Nanobody design against an extradiol dioxygenase LigA domain protein

The target was the extradiol ring-cleavage dioxygenase LigAB LigA subunit domain-containing protein from Chloroflexota.

Target sequence: MATLAQMDRLIGRALFDAEFRALLLADPEQAARQLRYRLDGGQIARIRSLDAQALDEIARRFESAIAQPVQSLSFW

Starting nanobody, numbered sequentially along the chain: QVQLVESGGGSVQAGGSLRLSCAASGQTFSIYAMGWFRQAPGKEREGVAALFVRSGVTYYADSVKGRFTVSLDNAKNTVYLQMNSLKPEDTALYYCAAALRRVFSVLTPESYDYWGQGTQVTVSA

Predicted complex (target, then binder):
Amino acid sequence: MATLAQMDRLIGRALFDAEFRALLLADPEQAARQLRYRLDGGQIARIRSLDAQALDEIARRFESAIAQPVQSLSFW
Amino acid sequence: QVQLVESGGGSVQAGGSLRLSCAASGQTFSIYAMGWFRQAPGKEREGVAALFVRSGVTYYADSVKGRFTVSLDNAKNTVYLQMNSLKPEDTALYYCAAALRRVFSVLTPESYDYWGQGTQVTVSA
């Protein structure tokens, strides 16, 4: 059973990394294993219920809002 | 430089199937993801599916999930879109695209650096 902090990290990574998000949605246990977390059945079921297209749109909006491509990245 | 050429479009009745191909050439080692997009007249270009070249993992828009399958033939540098159970609303000009960098979103046209010219798919009732 992953902790709340571990679940927050999974979802946060999924927003910034489209490849990880794709793996998380297709095979939640494998994705969690990459971060060395374990999921219980309820956590897996919640992940499987996530809307892939909606998450991709959220990720697009998040990138547009906070990761200004040139100026922000050059100072971080 | 990457060049992309789509093929396999055509006309089919609803319920039918088509397989699109996208042959990539040039500096293909740089490709991070391949995407399929479509644009119907009067509508914005929308993401359909994507494949991450190194991992082989795939990503689908909700409207096509379960009906379309994207796959990669590494030996031919060719990505396929198998379209089954086609509906009239799938009628559109279909584009192949390649992204050369990691991105947050893969169903967004702005994430992609190179584009093909498109192949028409028409699904009649």

All structures and binding effects here were predicted by computation, and none was measured.

1. Y59K with F104I came out far behind the starting design in the prediction. In the binder's CDR2, Tyr59 had hydrogen-bonded to target Arg21 and the Ala52 backbone while lying against Ala22, Leu25 and Asp56. In CDR3, Phe104 had covered target Phe16, Ala59, Phe62 and Glu63. The mutant could not be placed reliably. A lysine near target Arg21 may have been repelled, but neither change was tested alone.

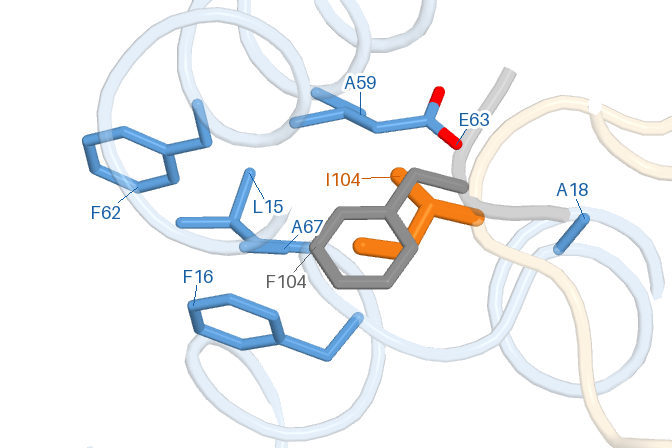
F104I near target Phe16, Ala59, Phe62 and Glu63, with the old side chain gray, the new one orange and target residues blue. Dashes in these pictures mark polar contacts in a single prediction; only those that persist from model to model count as bonds in the text.

2. With Y59A and S105A, predicted affinity fell. The alanines removed the binder's Tyr59 ring and the hydroxyl of CDR3 Ser105, which had hydrogen-bonded to target Asp56. The nanobody adopted a different pose, in which Ala59 only grazed target Leu23 and Asp27, and Ala105 brushed target Ala22, Leu25 and Ala52. One or both original side chains probably helped set the orientation.

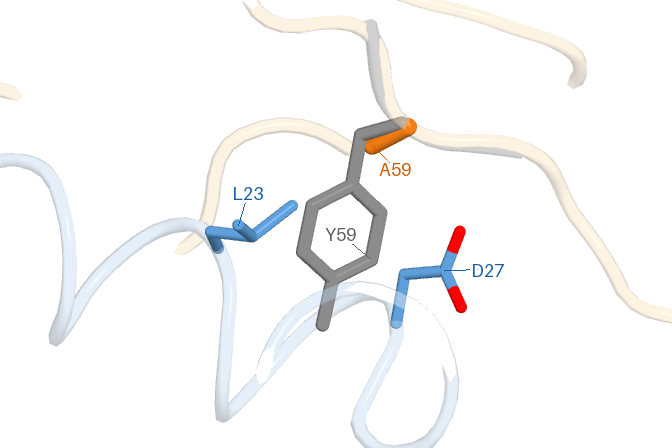
Y59A near target Leu23 and Asp27, with the old binder superimposed on the new pose.

3. R102K with S105D was predicted to destabilize the complex severely. In CDR3, Arg102 had formed a salt bridge with target Asp17, and Ser105 had sat against target Asp56 and Arg60. No dependable pose emerged. Lysine preserved the positive charge, so an aspartate facing target Asp56 seemed the likelier cause, though both changes could have contributed.

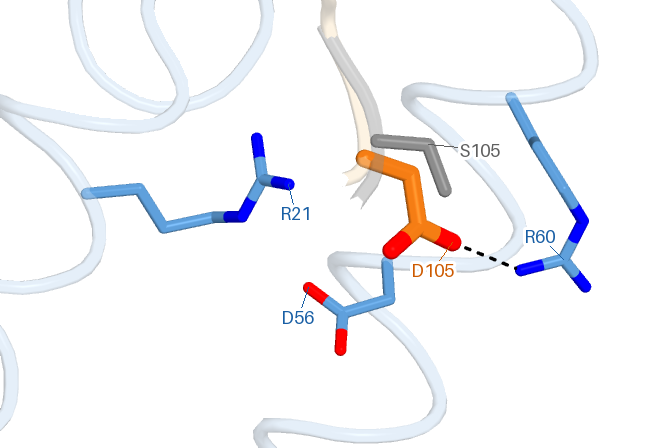
S105D with target Arg21, Asp56 and Arg60.

4. Predicted affinity fell sharply with Y32F and T108R. The binder's CDR1 Tyr32 had only skimmed target Asp17 and Glu19, while CDR3 Thr108 had rested on target Arg60. The mutant gave no trustworthy binding mode. Repulsion between two arginines was a plausible reason, but the loss of the tyrosine hydroxyl could not be ruled out.

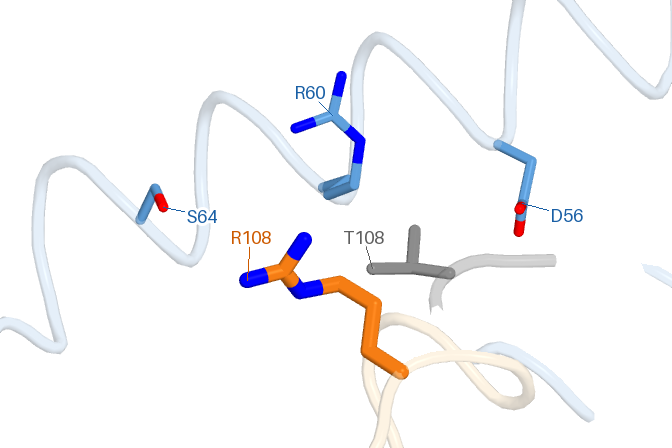
T108R beside target Asp56, Arg60 and Ser64.

5. V103A left predicted affinity about level, and the starting design remained the incumbent. CDR3 Val103 had made a backbone-to-backbone hydrogen bond with target Ala18, whereas alanine made only glancing contact with Ala18 and Glu63. Binder Asp62 lost its backbone bond to target Gln53 but leaned on Asp51, and binder Ser105 traded its hydrogen bond to target Asp56 for packing. The valine side chain apparently added little.

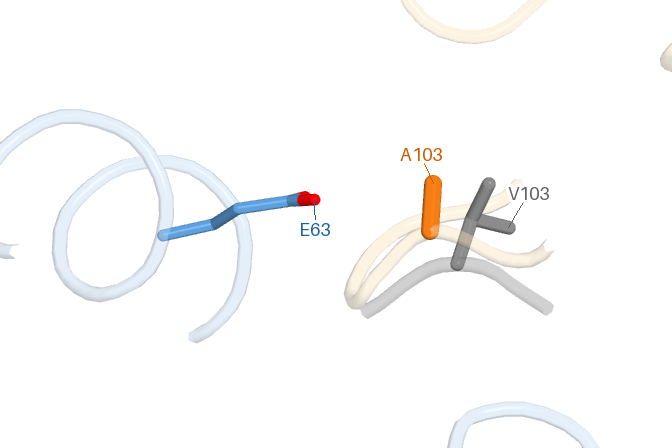
V103A and target Glu63.

6. The mutant carrying F104Y and T108N came out behind in the prediction. Binder Tyr104 kept the contacts with target Phe16, Ala59 and Glu63 but exchanged Phe62 for Ala67. Binder Asn108 rested on target Arg60 as threonine had, and binder Tyr59 lost its packing against target Arg21. The added hydroxyl may have suited the largely nonpolar patch poorly, although its effect was not isolated.

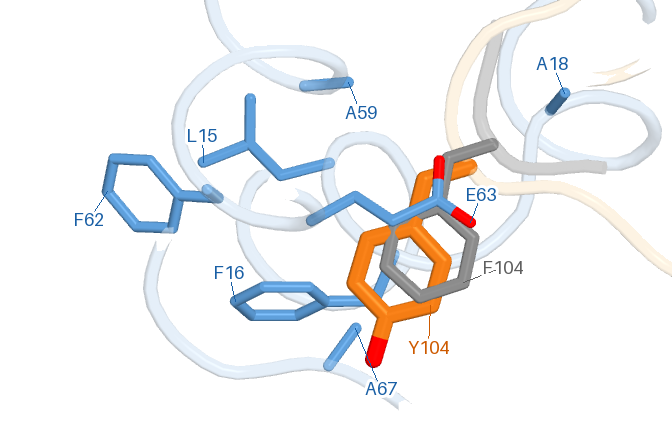
F104Y among target Phe16, Ala59, Phe62, Glu63 and Ala67.

7. S105E alone was predicted to destabilize the complex greatly. The binder's small serine had hydrogen-bonded to target Asp56 and fitted against Arg60, and with glutamate no pose could be assigned with confidence. The longer, acidic side chain probably crowded this spot or was repelled by target Asp56, despite the arginines nearby. That reading also fitted the earlier mutant containing S105D.

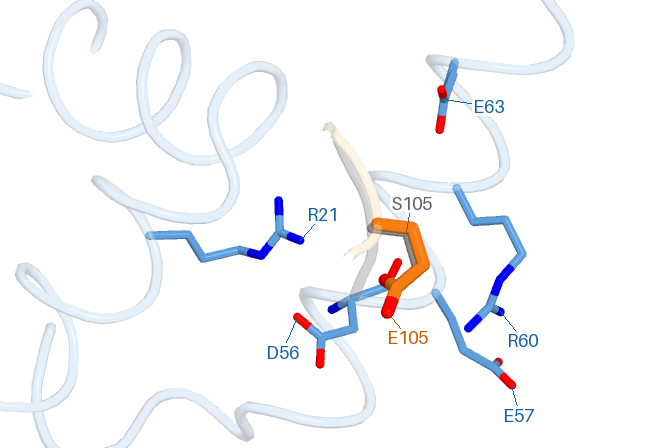
S105E with target Arg21, Asp56, Glu57, Arg60 and Glu63.

8. V53P with F104L came out ahead in the prediction and became the incumbent. Binder Leu104 still covered target Phe16, Ala59 and Glu63, though no longer Phe62, and its backbone now hydrogen-bonded to Glu63 as well as Arg21. Binder Asp62 lost its backbone bond to target Gln53. CDR2 position 53 had no lasting target contact before or after. Leucine may have let CDR3 settle better, or proline may have stiffened CDR2.

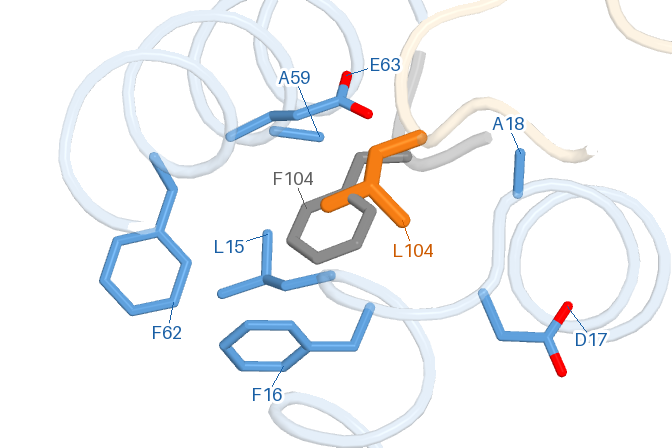
F104L among target Phe16, Ala59, Phe62 and Glu63.

9. Y32G with R54F finished far behind the new incumbent in the prediction. In that design, CDR2 Arg54 had formed a salt bridge with target Glu19, and binder Tyr32 had lightly touched target Asp17, Ala18 and Glu19. The mutant's placement was unresolved. Phenylalanine could not pair with the acid, and glycine may also have loosened CDR1.

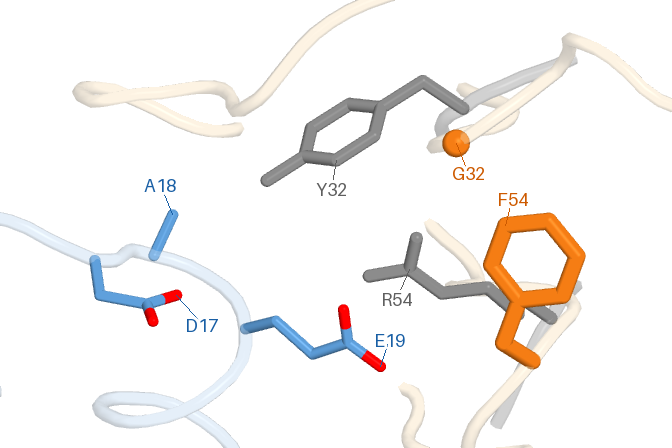
Y32G and R54F near target Asp17, Ala18 and Glu19.

10. With S105N and V106H, predicted affinity fell steeply. Both binder residues had hydrogen-bonded to target Asp56, Ser105 through its side chain and Val106 through its backbone. No convincing complex was obtained. This stretch of CDR3 probably lay too close to the target helix to accommodate one or both larger side chains.

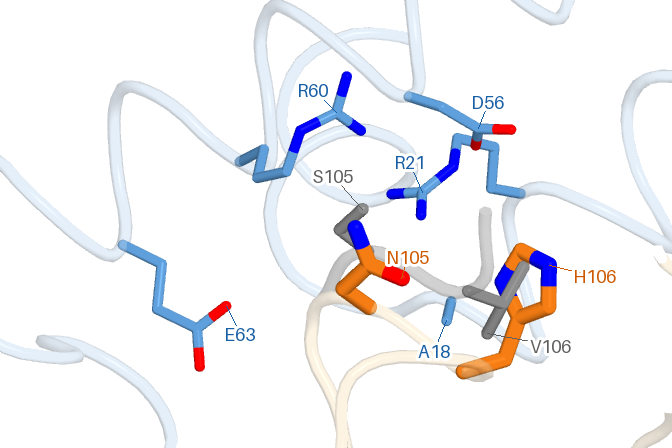
S105N and V106H with target Ala18, Arg21, Asp56 and Arg60.

11. L104K made essentially no difference to predicted affinity, so the binder kept Leu104. Lysine lost the contact with target Ala59 but still lay against Phe16 and Glu63, and its backbone still bonded to Arg21 and Glu63. Its hydrocarbon stem probably stood in for leucine, with the charge tolerated beside target Glu63.

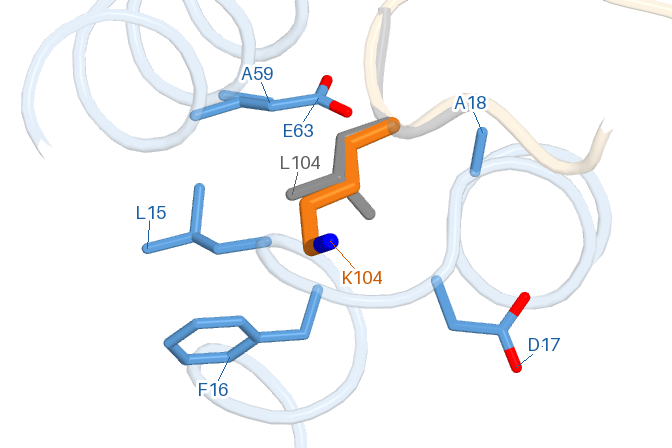
L104K near target Phe16, Ala59 and Glu63.

12. S55I with T58D, both in CDR2, was predicted to destabilize the complex. Isoleucine replaced the serine's hydrogen bond to target Glu19 with simple packing, and aspartate gave up the threonine's faint contact with target Ala22. Binder Tyr59 also stopped packing against target Arg21 and Leu25. These losses apparently outweighed new contacts from binder Tyr32 to target Asp17 and Glu19, and from binder Asp62 to target Gln53.

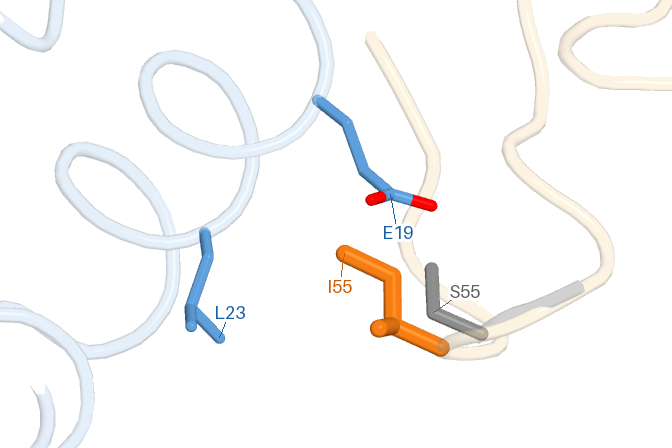
S55I beside target Glu19 and Leu23.

13. Predicted affinity fell with L104F and V106A. The binder's restored Phe104 lay against target Phe16, Phe62, Glu63 and Ile66 but lacked the backbone bond to Glu63. Binder Ala106 lost the backbone bond to target Asp56 and only grazed Ala18. The pose shifted, with CDR2 gaining contacts at target Ala18 and Glu19 while binder Tyr59 let go of target Arg21. Either the returning ring or the smaller alanine could have caused the slip.

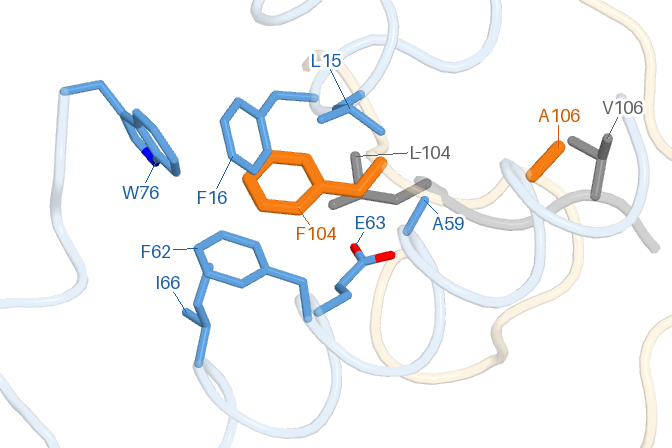
L104F and V106A with target Phe16, Phe62, Glu63 and Ile66.

14. T108Y was predicted to stabilize the complex and was carried forward. The binder's threonine had reached only target Arg60, whereas tyrosine spread across Asp56, Glu57 and Arg60 and hydrogen-bonded to Glu57. Binder Ser55 and Asp62 gained backbone bonds to target Glu19 and Gln53, respectively, while binder Ser105 lost its bond to target Asp56. The broad ring probably helped by covering more of the helix surface without adding a charge.

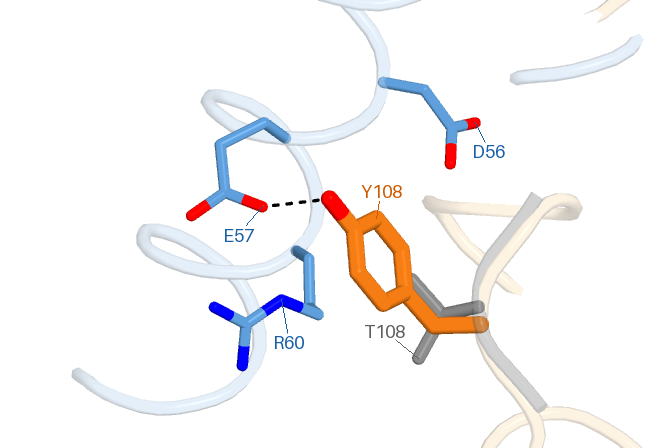
T108Y beside target Asp56, Glu57 and Arg60.

15. With L100V and V103S, predicted affinity rose, and this mutant became the incumbent. In CDR3, position 100 made no persistent target contact in either form, and Ser103 brushed target Ala18 and Glu63 just as valine had. The contacts did not explain the gain. Some even disappeared, including the hydrogen bond from binder Tyr108 to target Glu57, which suggested that this bond was dispensable.

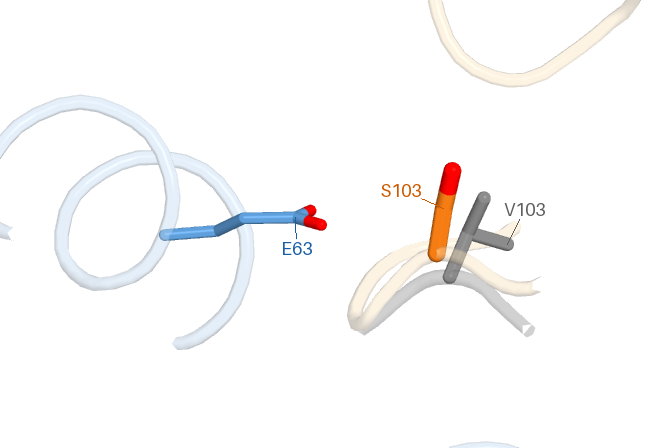
V103S and target Glu63.

16. L107V came out far behind in the prediction, and the incumbent stood. CDR3 Leu107 had lain against target Gln53 and Asp56, with its backbone hydrogen-bonded to Asp56. Valine kept only the packing against Asp56. Binder Ser105 regained its bond to that residue, but binder Tyr59 lost its hold on target Arg21 and Leu25. The shorter, beta-branched side chain probably reseated CDR3 and disturbed the neighbouring CDR2 contacts.

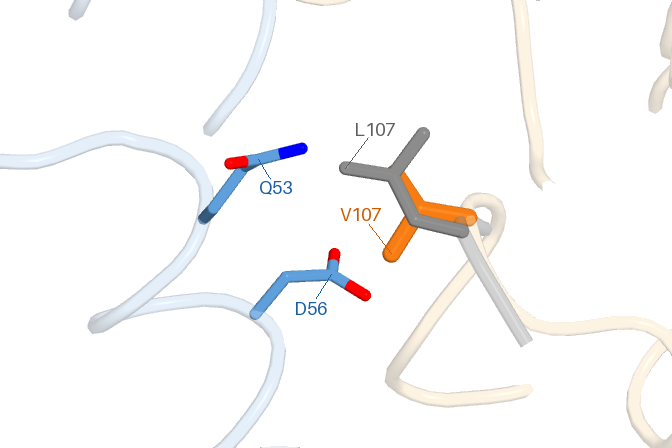
L107V beside target Gln53 and Asp56.

The best design was mutant 15, which carried V53P, L100V, V103S, F104L and T108Y. It came out far ahead of the starting design in the prediction, and its interface was modelled with moderate confidence.

Final sequence: QVQLVESGGGSVQAGGSLRLSCAASGQTFSIYAMGWFRQAPGKEREGVAALFPRSGVTYYADSVKGRFTVSLDNAKNTVYLQMNSLKPEDTALYYCAAAVRRSLSVLYPESYDYWGQGTQVTVSA

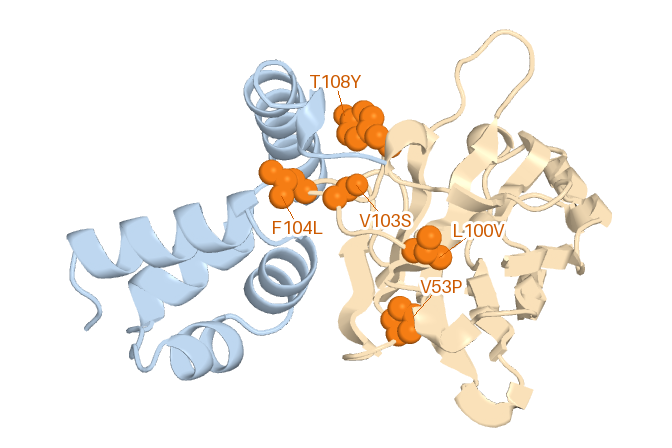
The final complex, with the target pale blue, the binder pale orange and side chains that differ from the start as orange spheres.

The predictions favored a CDR3 fitted closely to the target helix around Asp56 and Arg60. On the binder, this meant a small serine at 105, backbone hydrogen bonds from Val106 and Leu107 to target Asp56, and leucine's reach at 107 toward target Gln53. Tyrosine at binder position 108, covering target Asp56, Glu57 and Arg60, gave the only gain traced to a single change. At binder position 104, leucine and lysine served about equally against target Phe16 and Glu63, while position 103 tolerated small side chains.

In CDR2, the favored designs kept the Tyr59 ring and hydroxyl at target Arg21, Leu25 and Ala52, and a polar Ser55 at target Glu19. The binder's nonpolar Phe52 and Val57 covered target Ala22, and its Glu110 formed a salt bridge with target Arg60 in the final model, but these positions were never varied.

The predictions most clearly disfavored glutamate at binder position 105 and valine at 107. Paired changes also argued, less firmly, against replacing the binder's Tyr59, Val106, Arg54 or Ser55, against aspartate or asparagine at 105, and against an arginine facing target Arg60.